Mutating an antibody Fv against a stress-response A/B barrel protein

The target was a stress-response A/B barrel domain-containing protein from Ktedonobacteria, possibly just one domain of it. The site was a largely hydrophobic helical surface with a short loop, bordered by a strand carrying polar side chains.

Target sequence: MVTHVVLVQPKAETTKEQIETVLKQAQALKDIIPGIQDAHGGKNLSQHTQGYQYGLVMHFDSMQHLQEYLPHPAHLIVAKEIVSLSDNLIEFNLAQ

Starting design: VH: EVQLVQSGAEVKKPGASVKVSCKASGYTGLYIYDHWVRQAPGQGLEWIGYIDADFGLTTYARKFQGRVTMTADTSTSTVYMELSSLRSEDTAVYYCARGQLDYLYAMAYWGQGTLVTVSS VL: DVQVTQSPSSLSASVGDRVTITCRSSQSQDPEIVKKMLSWYLHKPGKAPQLLIYEGSTRASGVPDRFSGSGSGTDFTLTISSLQPEDFATYYCQQPQPTSVTFGQGTKVEIK

Predicted complex (target, then binder):
Amino acid sequence: MVTHVVLVQPKAETTKEQIETVLKQAQALKDIIPGIQDAHGGKNLSQHTQGYQYGLVMHFDSMQHLQEYLPHPAHLIVAKEIVSLSDNLIEFNLAQ
Amino acid sequence: EVQLVQSGAEVKKPGASVKVSCKASGYTGLYIYDHWVRQAPGQGLEWIGYIDADFGLTTYARKFQGRVTMTADTSTSTVYMELSSLRSEDTAVYYCARGQLDYLYAMAYWGQGTLVTVSS
Amino acid sequence: DVQVTQSPSSLSASVGDRVTITCRSSQSQDPEIVKKMLSWYLHKPGKAPQLLIYEGSTRASGVPDRFSGSGSGTDFTLTISSLQPEDFATYYCQQPQPTSVTFGQGTKVEIK
């Protein structure tokens, strides 16, 4: 199992509604793209966010499934929207 | 501006291998995919595969699986395509092309092309 | 797998003509994804290919407004509203797959 984490630092002009909408679209990718066990996104509840106020966590069956997810057209469409709303992103991948 | 500069023309014999380089300058970002595309004389554009150098992720067209290897040297911003067991039908101009997220995978930037000639 | 078929395979036209090239793909993917990911390229001998249209209808930077892309479902069209001398070239559509890329076979536009 591979855990894929994305932390999002929204632009100043990005609204709560915009970022929550795109994170819901990202979570819905589990119904479209094979090998996603679950997907959760939302507000960062930490007090030490360094501006990364939102995040997405996905669990994949394997590294191969993550590798197929990243270039997938459905994912790229959502990724473009997330990047357009953000000053910065951090990605973190962990094998279990 | 992103610029892709490829290595020079190659002449090879059947059965040999060729390794073409593509050095990028300019833009860096997320979800950068460097593609290789070729055009044989009188033929259309043919996709060979791509590499995501940051992830070490490669994907090859089924036709080339087993004969092509793509690698990257991130310290020099250079990607490589090696095609083995060359045949006369591999004679073509080989292009590297970069797909970036802002173009949703469309190949917005192209190298100048490298002519590979396979002759006996 | 997805097949991408262009028509016509070649055509002859004069400067000033309206030229239309079609691209049809098999329906192996969501039509909205195909529309978002479909792109058009121009290729002249001795030069690298050039991106003209991406996301089905968005012109790439520096591409003249005489070039337009349209379509939906599996049928897409590139239109050149008034052909110029520099537009004689071969045109390709491109459709993404989850793990591959497919070009159409090309359409050669020649001077009449």

All structures and outcomes here were computed, so each verdict reflects a predicted interface score and not a measured affinity. Numbering is sequential along each chain and follows no antibody scheme. Antibody residues are marked VH or VL, and unmarked residues belong to the target. Each candidate was made from, and compared with, the best design so far.

1. The first candidate combined VH Leu57 to Phe with VH Leu101 to Trp. The CDR-H2 leucine had touched Gln67, and the CDR-H3 leucine had nestled among Leu76, Ala79, Lys80 and Val83. The pair was predicted to be damaging and was dropped. No reliable binding arrangement emerged, so crowding by the larger rings was only a possible explanation.

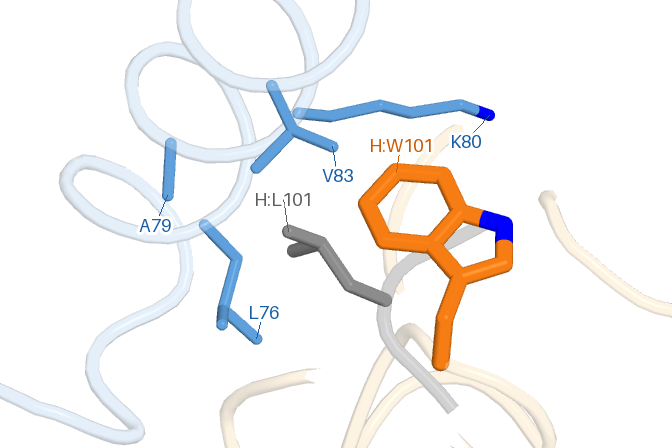
VH Leu101 to Trp beside Leu76, Ala79, Lys80 and Val83, with the old side chain gray, the new one orange and target residues blue. In every panel, a dashed line is a polar contact in that particular model; only those that persist from model to model count as bonds in the text.

2. VL Glu55 to Trp came with VL Gln97 to Ile. The CDR-L2 glutamate had formed a salt bridge with Lys80, while the CDR-L3 glutamine had only grazed Pro73. This candidate was inferior by the score. It could not be placed confidently on the target; tryptophan cannot form a salt bridge, but either mutation could have been responsible.

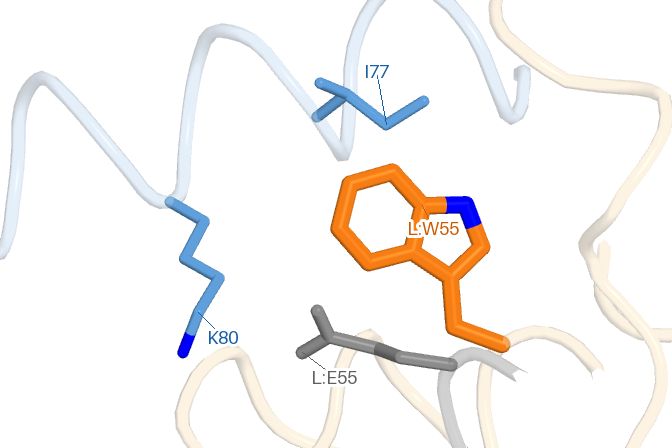
VL Glu55 to Trp, with target Ile77 and Lys80.

3. Next were VH Tyr31 to Met and VH Leu104 to Gln. The CDR-H1 tyrosine had rested on His75 and hydrogen-bonded to Glu91, and the CDR-H3 leucine had covered Leu76, Ile77 and Lys80. The result was far inferior by the score, leaving the starting design in place. The complex was too uncertain to interpret, though a polar amide plausibly made a poor partner for that greasy patch.

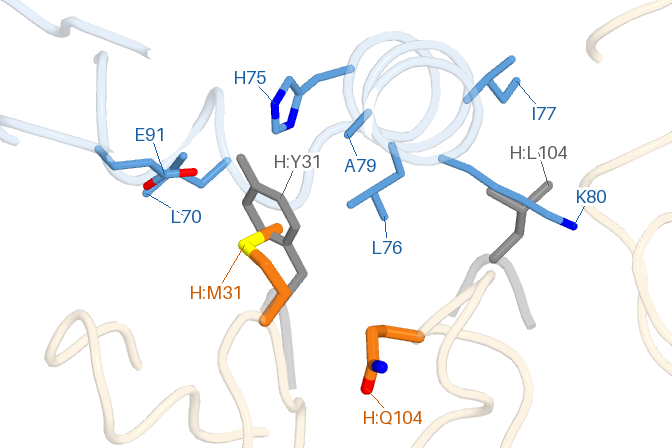
VH Tyr31 to Met and VH Leu104 to Gln, overlaid on the earlier pose near target His75, Leu76, Ile77 and Glu91.

4. VH Phe55 to Tyr was paired with VL Pro96 to Lys. The CDR-H2 phenylalanine had leaned on Leu70, and the CDR-L3 proline had made no lasting contact. Together they were predicted to be advantageous, and both were carried forward. VH Tyr55 kept Leu70 and added hydrogen bonds to Glu91 and Asn93, while VL Lys96 brushed Pro71 and Leu76. VL Met37 reached Leu76, and VH Tyr31 left His75. The added hydroxyl seemed well matched to the polar strand, although its contribution was not isolated.

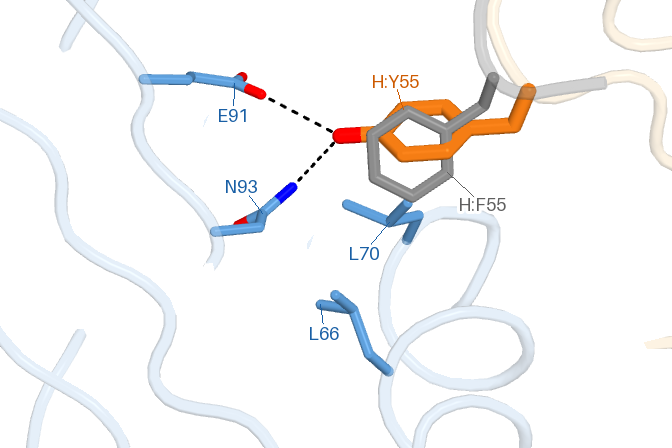
VH Phe55 to Tyr, with target Leu66, Leu70, Glu91 and Asn93.

5. This candidate carried VH Tyr33 to Arg and VH Leu101 to Met. The CDR-H1 tyrosine had lain against Pro71, and the leucine against Ala79, Lys80 and Val83. The combination was predicted to be very harmful. Without a dependable model of the complex, the cause stayed open. Losing an aromatic ring against proline and putting a more flexible chain on the helix were both possibilities.

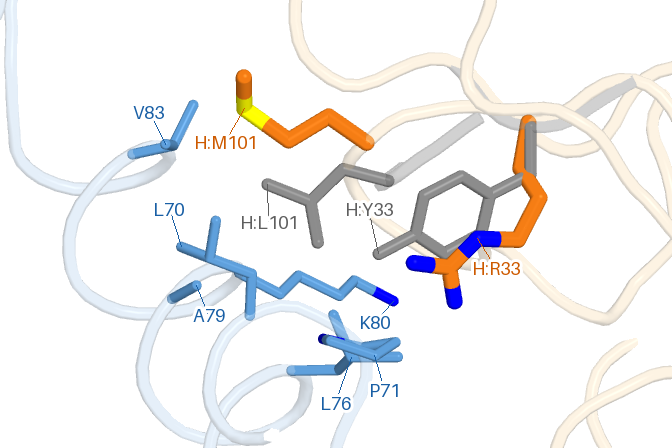
VH Tyr33 to Arg and VH Leu101 to Met, overlaid on the earlier pose near target Pro71, Ala79, Lys80 and Val83.

6. VH Leu104 to Ser and VH Tyr105 to Gly changed neighbors in CDR-H3. Both had touched Leu76, and the leucine also Ile77 and Lys80. By the score, this candidate was far inferior. Its position on the target was unresolved, but such small replacements probably removed much of the loop's hydrophobic surface, and glycine may have loosened the backbone.

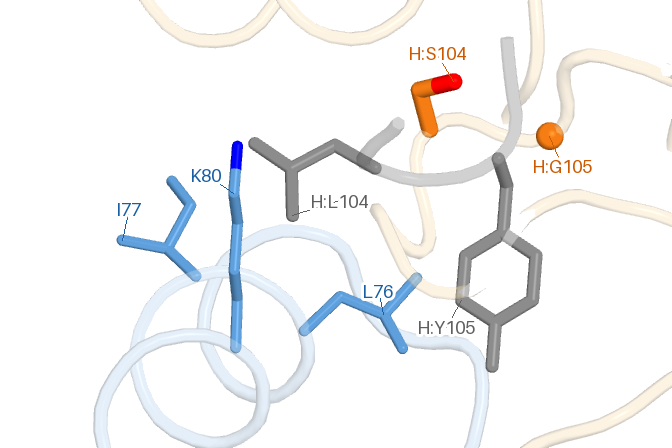
VH Leu104 to Ser and VH Tyr105 to Gly, with target Leu76, Ile77 and Lys80.

7. VH Tyr105 to Leu came with VL Gln29 to Leu. The tyrosine had contacted Leu76, while the CDR-L1 glutamine had no consistent partner. The pair was predicted to be helpful and joined the best design so far. VH Leu105 held Leu76, and VL Leu29 settled on Pro73. VH Tyr31 regained His75, VL Ile33 met Pro73, and VL Lys96 hydrogen-bonded to the Pro71 backbone. Fuller nonpolar coverage was a likely reason, with neither mutation separable from the other.

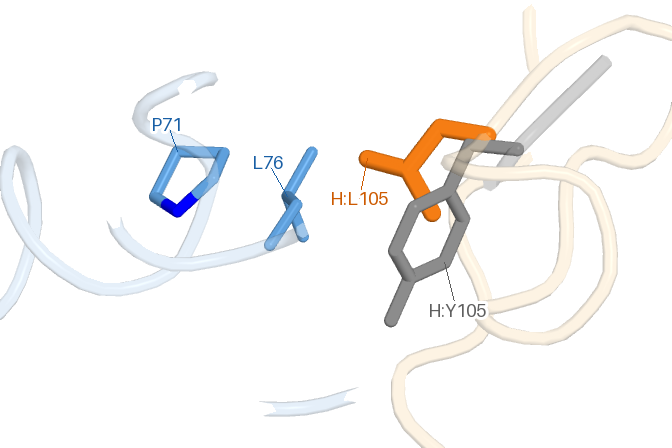
VH Tyr105 to Leu, with target Pro71 and Leu76.

8. VH Tyr55 to Pro and VH Leu101 to Phe followed. The tyrosine had hydrogen-bonded to Glu91, and the leucine had contacted Leu76, Ala79, Lys80 and Val83. These were predicted to be damaging. Phenylalanine kept the same partners, but proline merely skimmed Gln67; VH Leu104 also lost Ile77, and VL Lys96 lost Leu76. The missing bond to the strand may have contributed.

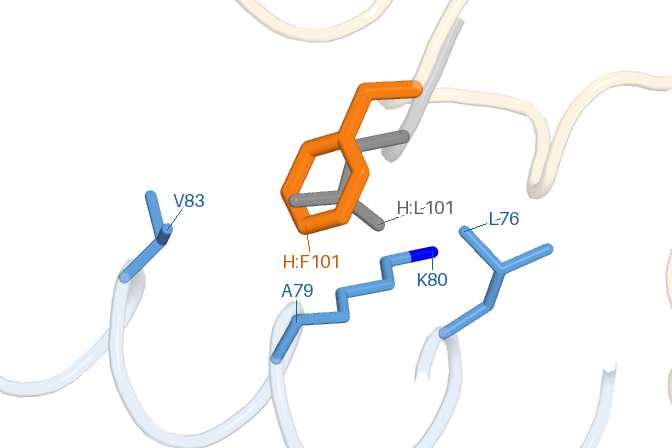
VH Leu101 to Phe, with target Leu76, Ala79, Lys80 and Val83.

9. VL Glu55 to Trp was tried alone, replacing the salt-bridge partner of Lys80. It was predicted to be tolerated, scoring about the same, and was not kept. The antibody shifted, with tryptophan lying on Pro73, Leu76 and Ile77. VH Tyr50 and the VH Thr58 backbone hydrogen-bonded to Gln67, and VH Leu57 reached Met63, but VH Leu101 left Leu76, Lys80 and Val83. Gains and losses apparently balanced.

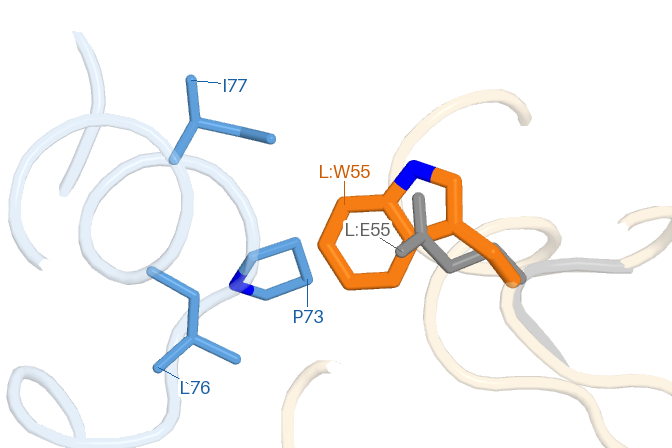
VL Glu55 to Trp near target Pro73, Leu76 and Ile77, with the old binder overlaid on the new pose.

10. VL Ile33 to Gln and VL Met37 to Leu both lay in CDR-L1. The isoleucine had touched Pro73, Ala74 and Ile77, and the methionine Pro73, Leu76 and Ile77. This pair was predicted to be severely damaging. Each replacement retained only Pro73. VL Lys36 gained that proline, but VL Leu29 lost it, and both the Lys80 salt bridge and the hydrogen bond to Pro71 disappeared. Reduced hydrophobic coverage probably unsettled the wider VL interface.

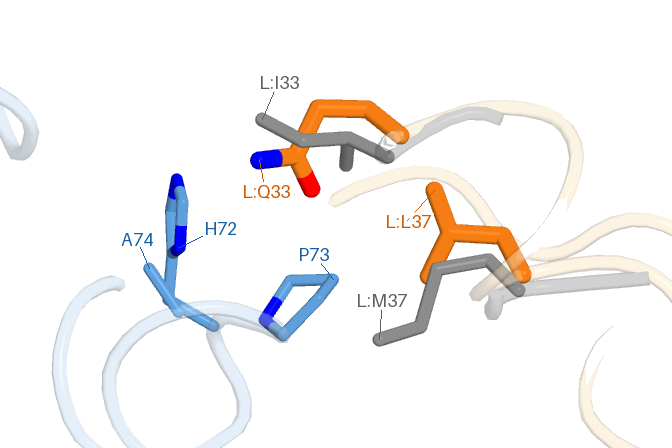
VL Ile33 to Gln and VL Met37 to Leu near target His72, Pro73 and Ala74, with the old binder overlaid on the new pose.

11. VH Tyr33 to Asp and VH Tyr55 to His replaced the ring on Pro71 and the hydrogen-bond partner of Glu91, respectively. The candidate came out inferior by the score. Histidine still bonded to Glu91 and touched Leu70, whereas aspartate found no stable contact. VH Leu30 gained Leu89 and VH Leu57 gained Leu70, but VH Leu101 lost Leu76, and VL Lys96 lost Pro71 and Leu76. Uncovering Pro71 was one plausible cost.

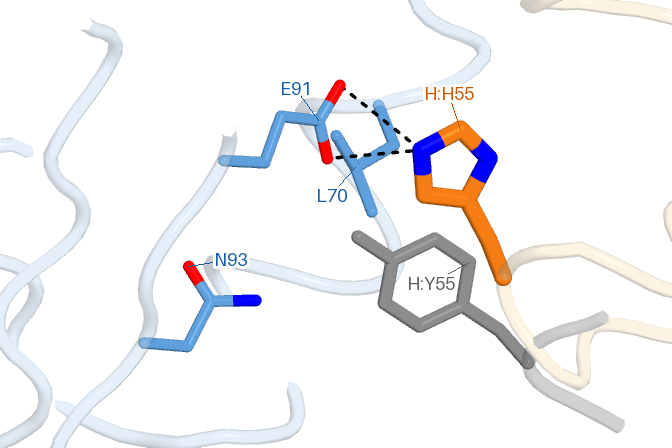
VH Tyr55 to His, with target Leu70, Glu91 and Asn93.

12. VH Asp52 to Arg reversed the charge of a CDR-H2 residue that had no regular target contact. It was superior by the score and was carried forward. Arginine only grazed Leu70 and Glu91, while VH Tyr55 regained its hydrogen bond to Asn93 and VL Lys96 left Leu76. With so little direct contact, the benefit may have been electrostatic, since a positive charge replaced a negative one near acidic Glu91.

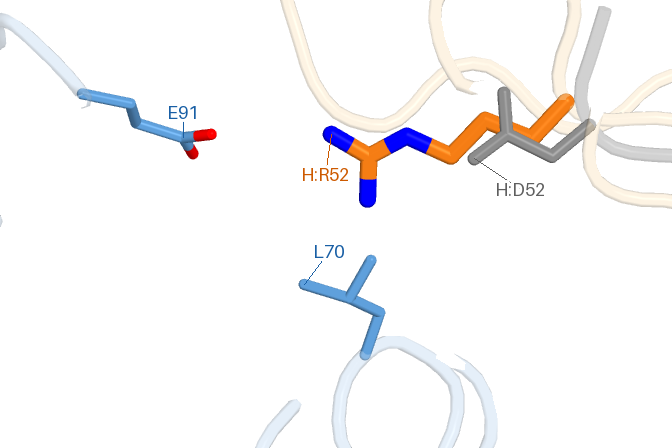
VH Asp52 to Arg, with target Leu70 and Glu91.

13. VL Met37 to Val shortened a side chain that had spanned Pro73, Leu76 and Ile77. The mutation was predicted to be harmless but brought no gain, so methionine stayed. Valine reached only Pro73. New packing of VL Lys96 on Pro71 and VL Thr99 on Glu68 may have compensated.

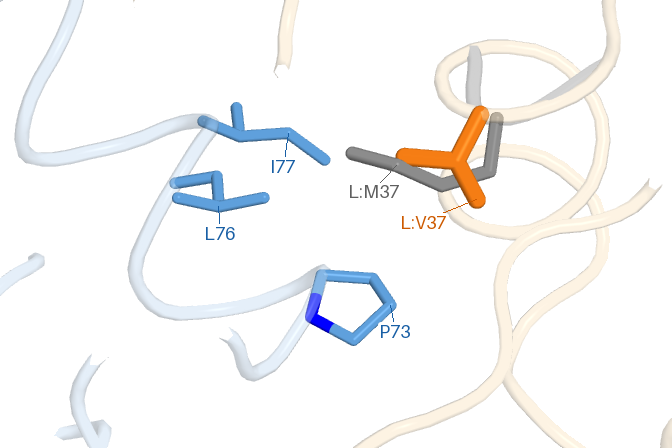
VL Met37 to Val, with target Pro73, Leu76 and Ile77.

14. VL Lys36 to Gln was combined with VL Lys96 to Gln. The first lysine had lain along Ile77, and the second had hydrogen-bonded to the Pro71 backbone. They were predicted to be harmful together. In a shifted pose, VL Gln36 met Pro73 and VL Gln96 had no persistent partner. Contacts appeared at Gln67, Glu68 and Pro71, but VH Tyr55 lost Asn93, and VH Leu104 lost Ile77 and Lys80. The length or charge of either lysine may have helped orient the antibody.

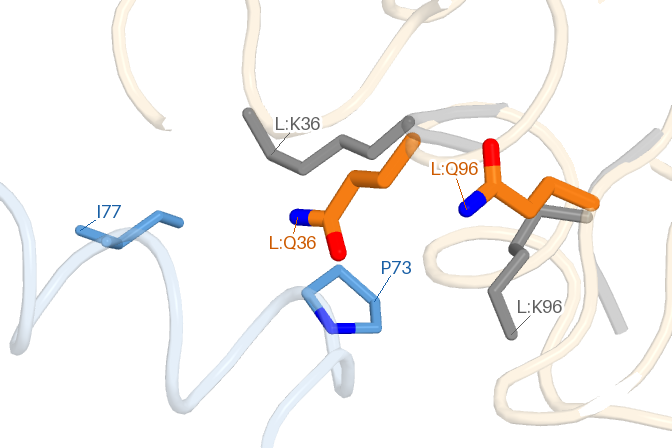
VL Lys36 to Gln and VL Lys96 to Gln near target Pro73 and Ile77, with the old binder overlaid on the new pose.

15. VH Tyr31 to Phe and VH Tyr33 to Thr altered the rings resting on His75 and Pro71, respectively. By the score, the result was inferior. Phenylalanine moved to Ala79, and threonine made no sustained contact. VH Tyr55 packed against Glu91, VH Leu101 left Leu76, and VL Lys96 traded its Pro71 bond for contact with Leu76. As in candidate 11, a short residue at VH 33 seemed unable to cover the proline.

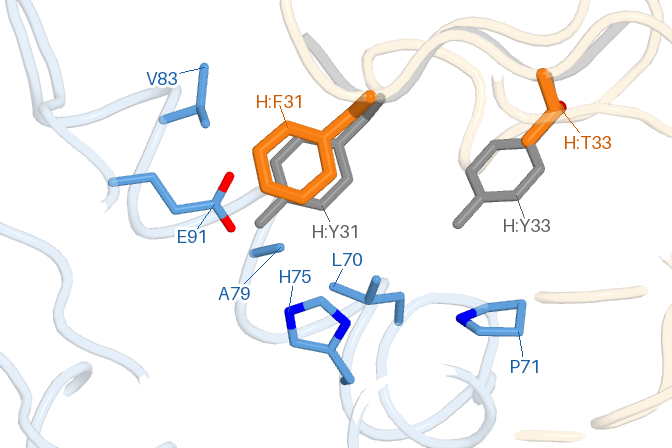
VH Tyr31 to Phe and VH Tyr33 to Thr, with target Pro71, His75, Ala79 and Glu91.

16. VH Tyr31 to Phe was next paired with VH Arg52 to Lys. The tyrosine had contacted His75, and the arginine had brushed Leu70 and Glu91. This candidate was about level by the score and was not adopted. Phenylalanine kept His75 and lysine grazed Leu70, while VH Tyr55 packed against Glu91 and VL Lys96 against Pro71. Preserving the ring and the charge apparently sufficed, which pointed to VH Thr33 as the likelier problem in candidate 15.

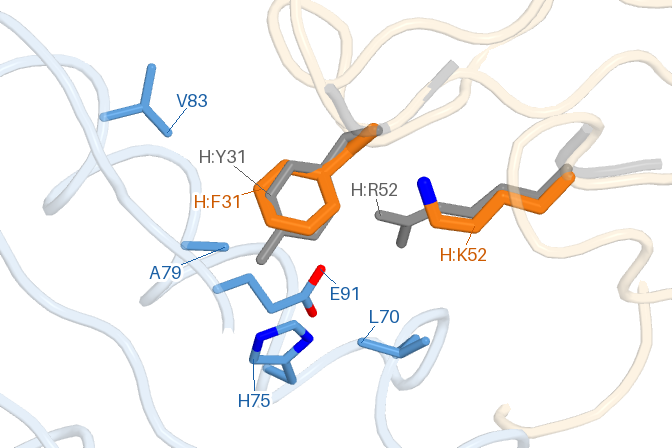
VH Tyr31 to Phe and VH Arg52 to Lys, with target Leu70, His75 and Glu91.

17. VH Leu104 to Ile and VH Leu105 to Ile exchanged isomers. Both leucines had touched Leu76, and the first also Ile77 and Lys80. The exchange was predicted to be highly damaging. Both isoleucines kept Leu76, but VH Ile104 missed Ile77, and VH Leu101 lost Leu76, Ala79 and Lys80. New contacts from VH Leu30 to the strand and VH Tyr33 to the Leu70 backbone did not make up for it. Branching nearer the backbone probably changed how CDR-H3 sat on the helix.

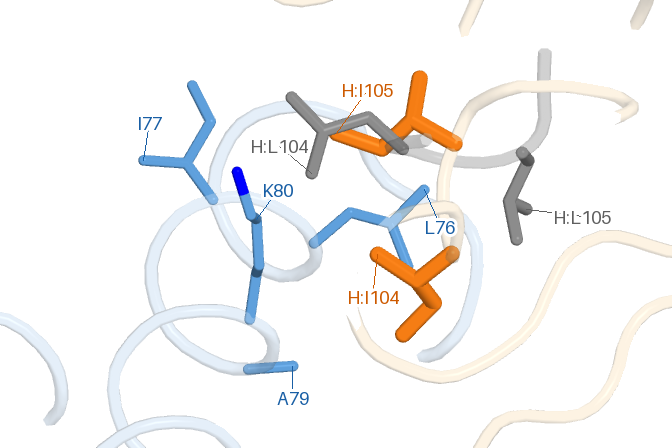
VH Leu104 to Ile and VH Leu105 to Ile, with target Leu76, Ile77, Ala79 and Lys80.

18. VH Leu105 to Pro came with VL Lys96 to Ala. The leucine had rested on Leu76, and the lysine had bonded to the Pro71 backbone. This candidate was far inferior by the score. Neither replacement held on to the target, VH Leu101 lost Leu76, and VH Leu104 lost Ile77 and Lys80. Proline may have distorted CDR-H3, while alanine's side chain could not supply the hydrogen bond.

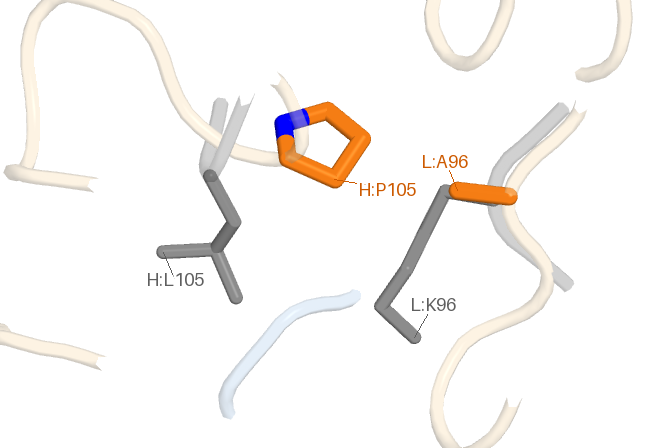
VH Leu105 to Pro and VL Lys96 to Ala, with the old binder overlaid on the new pose.

The best design overall was candidate 12, which was far superior to the start by the score and had a confidently predicted interface. It carried VH Asp52 to Arg, VH Phe55 to Tyr, VH Tyr105 to Leu, VL Gln29 to Leu and VL Pro96 to Lys.

Final design: VH: EVQLVQSGAEVKKPGASVKVSCKASGYTGLYIYDHWVRQAPGQGLEWIGYIRADYGLTTYARKFQGRVTMTADTSTSTVYMELSSLRSEDTAVYYCARGQLDYLLAMAYWGQGTLVTVSS VL: DVQVTQSPSSLSASVGDRVTITCRSSQSLDPEIVKKMLSWYLHKPGKAPQLLIYEGSTRASGVPDRFSGSGSGTDFTLTISSLQPEDFATYYCQQKQPTSVTFGQGTKVEIK

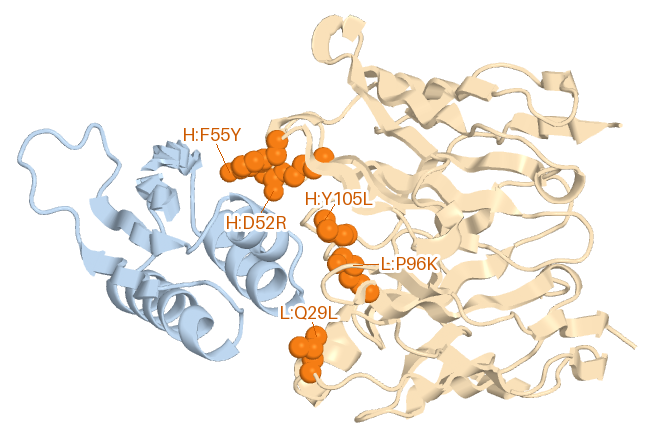
The whole final complex, with the target pale blue, the binder pale orange and side chains that differ from the start as orange spheres.

The predictions favored a closely fitted hydrophobic cover for the target's helix. Leucines at VH 101, 104 and 105 covered Leu76, Ile77, Ala79, Lys80 and Val83, while nonpolar residues at VL 29, 33 and 37 gathered around Pro73. Shape appeared to matter in CDR-H3, where even a pair of isoleucines fared badly, whereas VL 37 accepted valine.

Around that core, they favored tyrosine at VH 33 against Pro71, an aromatic ring at VH 31 against His75, and tyrosine at VH 55 bonding to Glu91 and Asn93, with a positive residue nearby at VH 52. Lysines at VL 36 and 96 were preferred to a pair of glutamines. VL Glu55 paired with Lys80, although tryptophan matched it in one shifted pose.

The changes to avoid, by these predictions, were an aspartate at VH 52, polar or tiny residues in the hydrophobic core, larger rings at VH 101, loss of the ring at VH 33, and proline at VH 55 or 105. All but the first came from paired mutations, so they remained inferences about the individual positions.